Client: Which surface of the target does this minibinder cover? The target is an Smr domain-containing protein, possibly just one domain of it.

Target sequence: MKKLFFRLPPLDLHGITYAEVQQLVEDYVLENQAYLPLQIITGNSPGMKNRVTKCLKEHGFSYQIGDKYNKGYIAVLK

Starting binder, 78 residues: MSEEEIRERLLEIVRELKRILRLILERIRRAARREVNRRLPGASEEERAAALDRVYEPRRAVLRRVHELLNEIERELQ

The two are predicted to dock like this:
């Protein structure tokens, strides 16, 4: 099992509309990329996860959808 | 140098290029935000967000294609 250590507080997307998600993710990952890995809390919504991963791919970030214990976040990787 | 050492060196280069492109995108996005804030000082947060995305999207689209190629190369080297 790969262990991830997050240095920064997560970006929590609870209560965020789909219209707001892309800009918040772009700001968070670009501004904090010196501190990868980063954590984005999505909950279990497939729609939210798809929007986040699309944004990450467009900006050249690798990612992992949760871990075996918690699927409610996306880890942003180098 | 062995084939394995050459592969590892190429992976390092691809990952470094991806980091450089992400840093460029951060600078482009920061400059776009400054321009939007200068031109639309009384605008709502929603109006500024839409304007920011319009300025940023063309650059995102160009570099997305480069990131897609680099991601493909990285996958082939692994």
């Amino acid at each position: 099992m790969k262990k991830l250590f997050f240095r920064l507080p997560p970006l929590d997307l609870h209560g965020i509309t789909y219209a707001e998600v892309q800009q918040l993710v772009e700001d968070y990952v670009l501004e904090n990329q010196a501190y990868l890995p980063l954590q984005i809390i999505t909950g279990n919504s497939p729609g939210m996860k798809n929007r986040v991963t699309k944004c990450l791919k467009e900006h050249g970030f690798s990612y992992q959808i949760g871990d075996k214990y918690n699927k409610g976040y996306i880890a942003v990787l180098k | 140098m062995s084939e394995e050492e050459i592969r590892e060196r190429l992976l390092e280069i691809v990952r470094e290029l991806k980091r450089i492109l992400r840093l460029i995108l951060e600078r482009i996005r920061r400059a776009a935000r400054r321009e939007v804030n200068r031109r639309l000082p009384g605008a709502s947060e929603e109006e500024r967000a839409a304007a920011l995305d319009r300025v940023y999207e063309p650059r995102r689209a160009v570099l997305r294609r480069v990131h897609e190629l680099l991601n493909e190369i990285e996958r082939e080297l692994q």

Consultant: The binder's two helices cover a target helix bearing Gln23, Glu26, Asp27 and Leu30, the loop residue Gln33, and the stretch from Glu58 to Phe61, where another helix runs into a loop. All structures and binding outcomes here are computed, not measured.

Client: What does H67W do in the binder's second helix?

Consultant: It is predicted to improve binding, and this design becomes the running best. His67 rests against the target's His59 and Gly60 and hydrogen-bonds to the Gly60 backbone. Tryptophan keeps both neighbours but bonds to the Glu58 backbone instead. Its larger ring probably covers this helix end better.

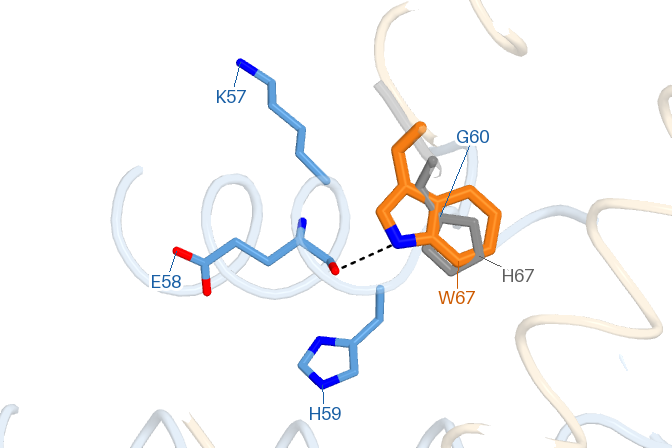
H67W, with the old side chain in gray, the new one in orange, and target Lys57, Glu58, His59 and Gly60 in blue. Each close-up shows one of several predicted models, with close polar atoms joined by dashes; only those that persist from model to model count as bonds in the text.

Client: And R22L, in the first helix?

Consultant: Computed binding goes down sharply. Binder Arg22 lies against target His59 and Phe61 and hydrogen-bonds to the Gly60 backbone. With leucine, the binder has no reliable placement, perhaps because this side chain lacks arginine's reach and hydrogen-bond donors.

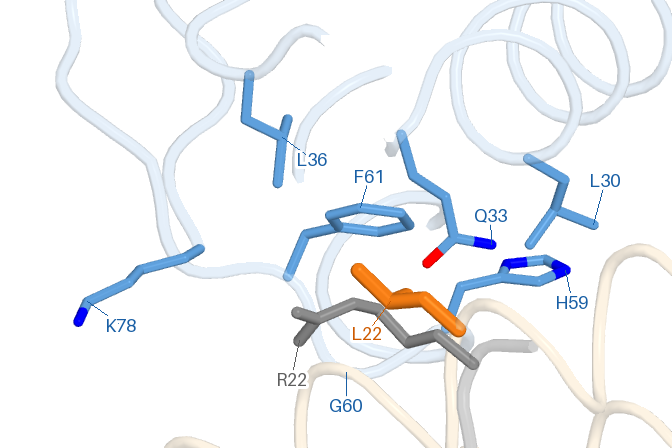
R22L laid onto the earlier pose, near target Gln33, His59, Gly60 and Phe61.

Client: How does W67M fare?

Consultant: It is predicted to bind more weakly, so Trp67 stays. Methionine still touches target His59 and Gly60, but the bond to the Glu58 backbone disappears. A flexible chain may cover this patch less well than a flat ring.

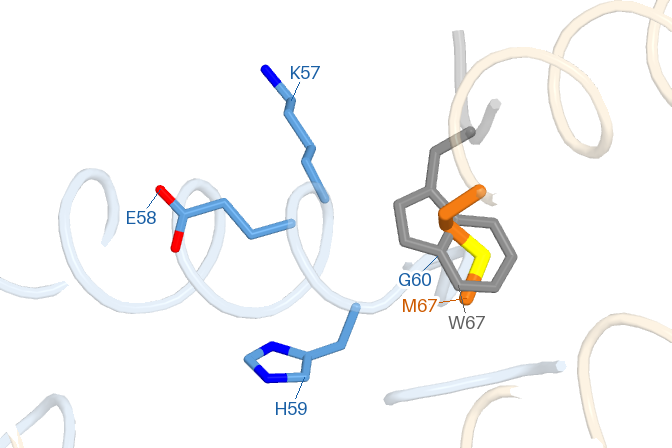
W67M beside target Glu58, His59 and Gly60.

Client: What about L69R, in the second helix?

Consultant: This replacement is predicted to be advantageous and joins H67W in the running best. Neither leucine nor arginine here contacts the target consistently. Elsewhere, binder Lys18 gains a hydrogen bond to the target's Gly60 backbone and binder Arg22 engages Gln33 with its side chain, while binder Leu23 and Leu25 lose contacts. The benefit appears indirect, and its cause is unclear.

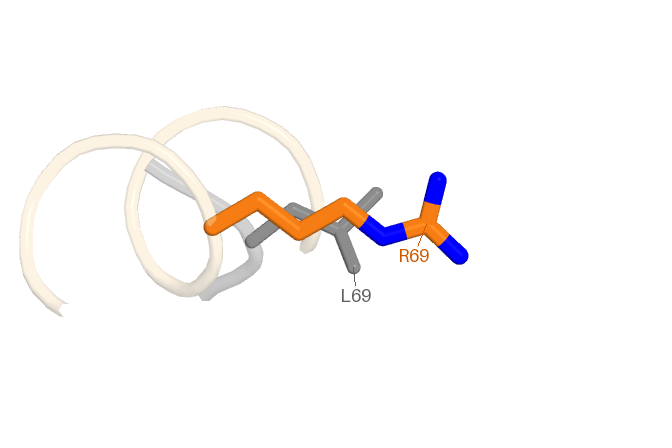
L69R, with no target residue close enough to be drawn.

Client: What happens with R22E?

Consultant: It is predicted to impair binding. The binder adopts a different pose, with Glu22 against target Pro9 and Pro10 and near the similarly charged Asp12. Glutamate cannot donate arginine's hydrogen bond to the target's Gly60 backbone, which may help explain the move.

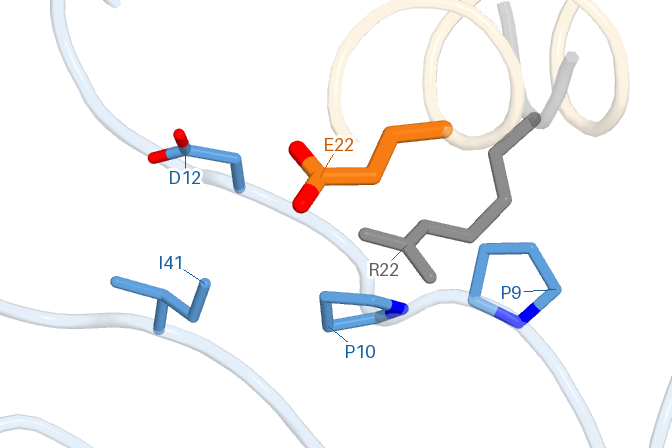
R22E with the old binder laid onto the new pose, near target Pro9, Pro10 and Asp12.

Client: Suppose R22F, R33M and L52E come together?

Consultant: They are predicted to be highly damaging, and no dependable pose emerges. In the running best, besides the Arg22 contacts, binder Arg33 forms a salt bridge with target Asp27, and binder Leu52 touches target Gln23. Removing positive charges and adding a negative one probably suits this acidic surface poorly, but no single replacement can be blamed.

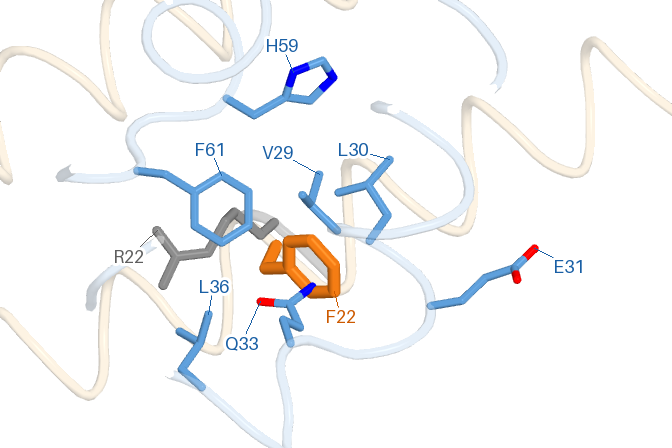
R22F laid onto the earlier pose, near target Leu30, Gln33, His59 and Phe61.

Client: And L17V, R19Y and A49R?

Consultant: Computed binding goes up, and all three enter the running best. Binder Arg19 only grazes target Gln33, whereas Tyr19 lies against Gln33 and Ala34 and bonds to Gln33 through its own backbone. In the second helix, Arg49 keeps alanine's contact with target Gln23 and reaches further, to Glu20 and a hydrogen bond with the Ala19 backbone. Position 17 has no lasting contact either way. Wider coverage is a plausible reason, though the individual contributions are unresolved.

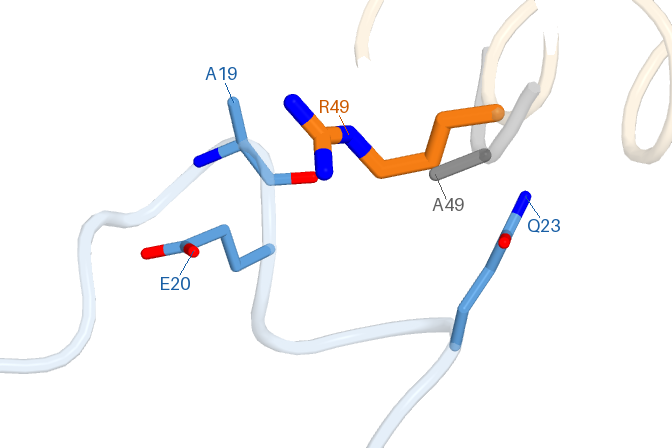
A49R beside target Ala19, Glu20 and Gln23.

Client: What comes of R49F, L52F and W67N?

Consultant: This design is predicted to destabilize the complex greatly. It alters the binder's contacts with target Ala19, Glu20 and Gln23 at one end of the site and Glu58 to Gly60 at the other. The resulting pose is too uncertain to show which change matters.

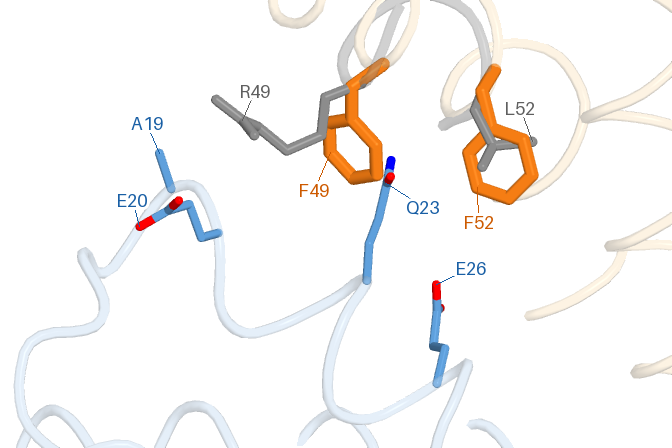
R49F and L52F laid onto the earlier pose, near target Ala19, Glu20, Gln23 and Glu26.

Client: What does R29Y do in the first helix?

Consultant: Computed binding drops steeply, with no trustworthy pose. Binder Arg29 forms salt bridges with target Glu26 and Asp27 and hydrogen-bonds to the Gln23 backbone. A neutral tyrosine cannot pair with those charges, which likely accounts for the loss.

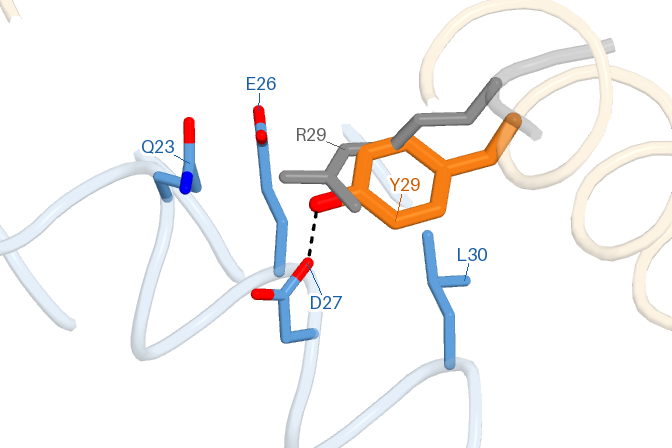
R29Y with target Gln23, Glu26, Asp27 and Leu30.

Client: How about W67F?

Consultant: It is predicted to be tolerated, with binding about level, so the running best keeps tryptophan. Phenylalanine lies against target His59 and Gly60 without bonding to the Glu58 backbone. Taken with histidine and methionine, this suggests that a sizeable, hydrophobic aromatic ring matters more than that hydrogen bond.

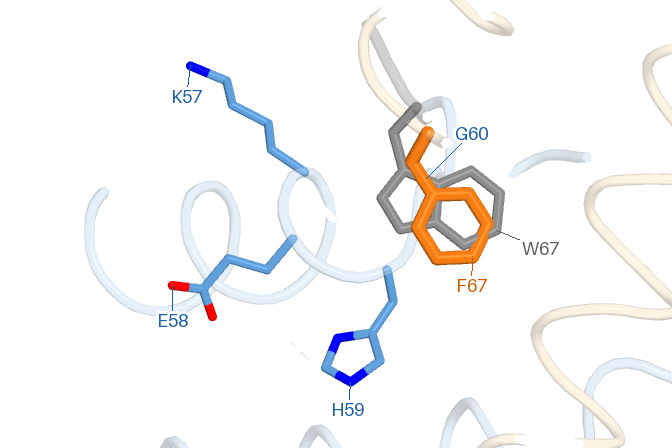
W67F beside target Glu58, His59 and Gly60.

Client: And R49V?

Consultant: Computed binding is essentially unchanged, and Arg49 stays. Valine touches target Gln23 but gives up Ala19 and Glu20. Arginine's extra reach therefore seems dispensable, and it may not explain the earlier gain from L17V, R19Y and A49R.

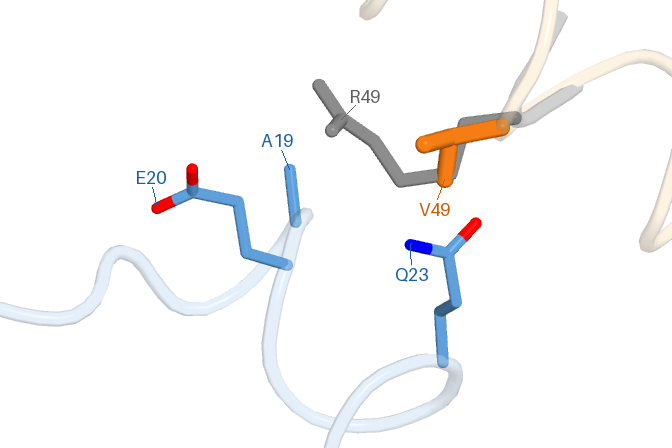
R49V beside target Ala19, Glu20 and Gln23.

Client: What about E26Q, E45D and N71L together?

Consultant: That design is predicted to bind more weakly. Binder Glu26 rests on target Leu30, whereas Gln26 hydrogen-bonds to target Glu31. Binder position 45 stays out of steady contact, and position 71 remains marginal. Meanwhile, binder Tyr56 and Arg60 lose their hold on the target's Glu26, and Tyr56 loses its hydrogen bond to His59. These losses may outweigh the gains, which include a salt bridge from binder Arg30 to Glu31.

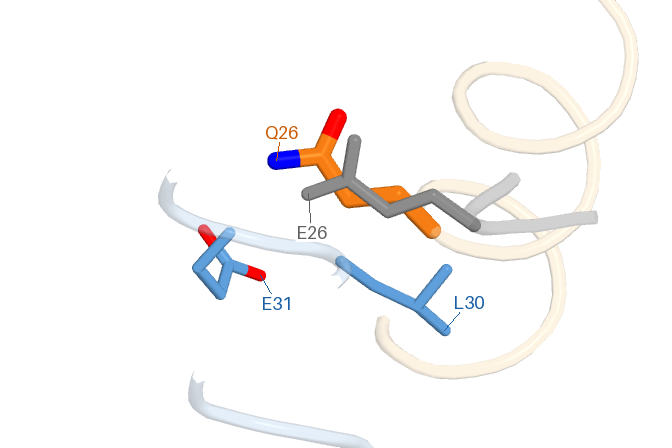
The binder's E26Q beside target Leu30 and Glu31.

Client: How do E26F, D53S and W67S fare?

Consultant: They are predicted to impair binding severely. Binder Phe26 contacts target Leu30 and Glu31, but Ser53 loses aspartate's hydrogen bond to target Gln22, and Ser67 only brushes the patch that tryptophan covers. Losing the ring fits the pattern at position 67, although any of the three could contribute.

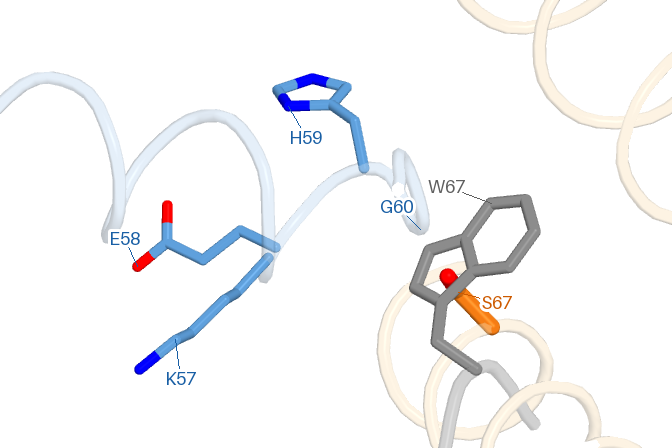
W67S beside target Glu58, His59 and Gly60.

Client: What does D53P do by itself?

Consultant: It is predicted to destabilize the complex strongly. The hydrogen bond to target Gln22 goes, and proline scarcely reaches Gln23. Contacts also shift on the binder's first helix, at Arg15, Lys18 and Tyr19. Proline lacks a backbone amide hydrogen and may distort the second helix, so the lost bond need not be the whole cause.

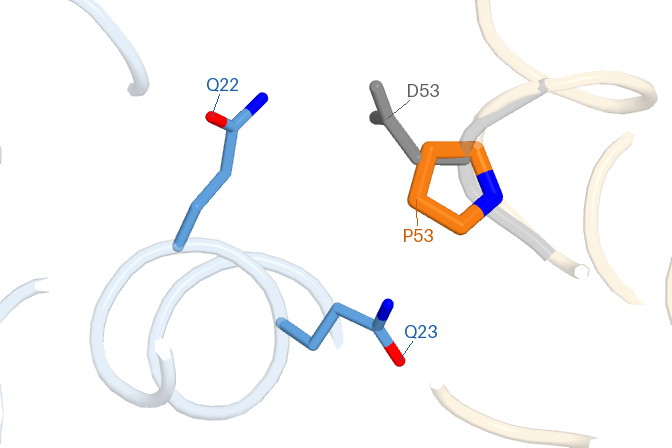
D53P beside target Gln22 and Gln23.

Client: And E26D in the binder?

Consultant: Computed binding goes down a long way. Aspartate keeps the charge on a shorter side chain and still touches target Leu30. Binder Arg15 now has its positive charge near that of target Lys78, but the contacts do not really explain so large a drop.

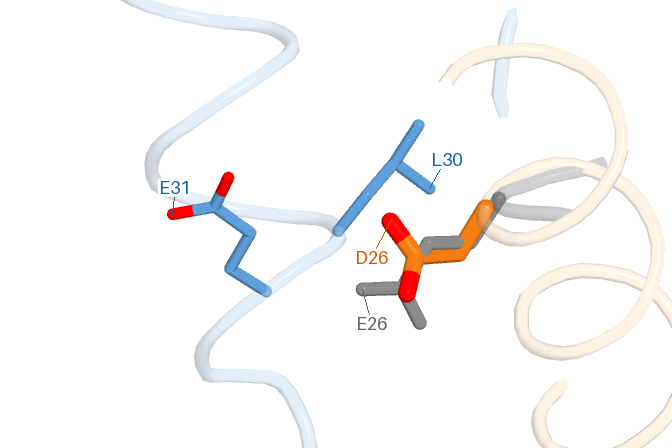
The binder's E26D beside target Leu30 and Glu31.

Client: What happens with R22H, E26L and L52Y?

Consultant: The combination is predicted to be very damaging, and the binder cannot be placed with confidence. It changes the residues facing target Leu30 and Gln23 and removes Arg22, which in the running best hydrogen-bonds to target Gln33 and the His59 and Gly60 backbones. That agrees with the other designs altering position 22, without isolating histidine's effect.

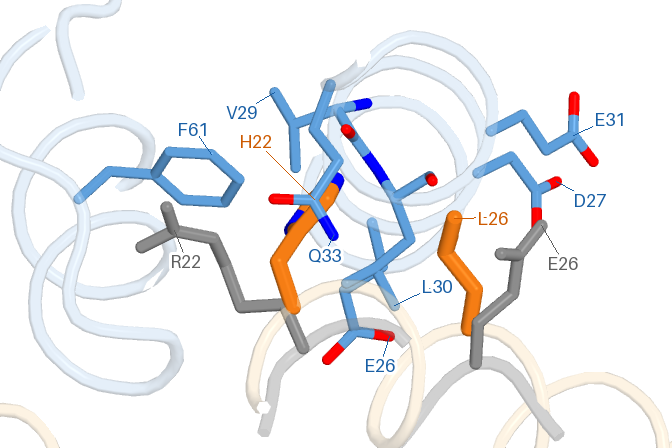
R22H and E26L laid onto the earlier pose, near target Leu30, Glu31, Gln33 and Phe61.

Client: Which design is best overall?

Consultant: The one carrying L17V, R19Y, A49R, H67W and L69R. It is predicted to bind far more tightly than the start, with a confidently modelled interface.

Its sequence is: MSEEEIRERLLEIVREVKYILRLILERIRRAARREVNRRLPGASEEERRAALDRVYEPRRAVLRRVWERLNEIERELQ

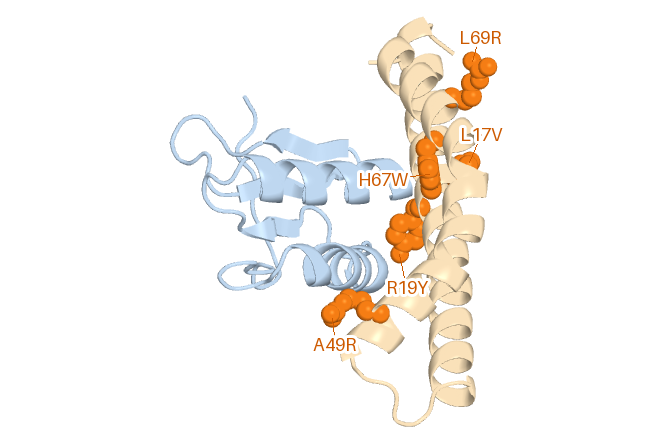
The whole final complex, with the target pale blue, the binder pale orange, and side chains that differ from the start as orange spheres.

Client: So what does this target want from a binder?

Consultant: The predictions favor arginine at binder position 22, reaching the target backbone at His59 and Gly60, and arginine at 29, pairing with target Glu26 and Asp27. At 67 they favor tryptophan or phenylalanine over target His59 and Gly60. Binder Arg33 and Arg60 add salt bridges to the acidic surface and Tyr56 bonds to target His59, though none is varied alone. Binder Arg69 seems to help indirectly, Tyr19 is supported only as part of a group, and position 49 accepts valine as well as arginine.

They disfavor leucine or glutamate at 22, tyrosine at 29, methionine at 67, proline within the helix at 53, and shortening the binder's Glu26 to aspartate.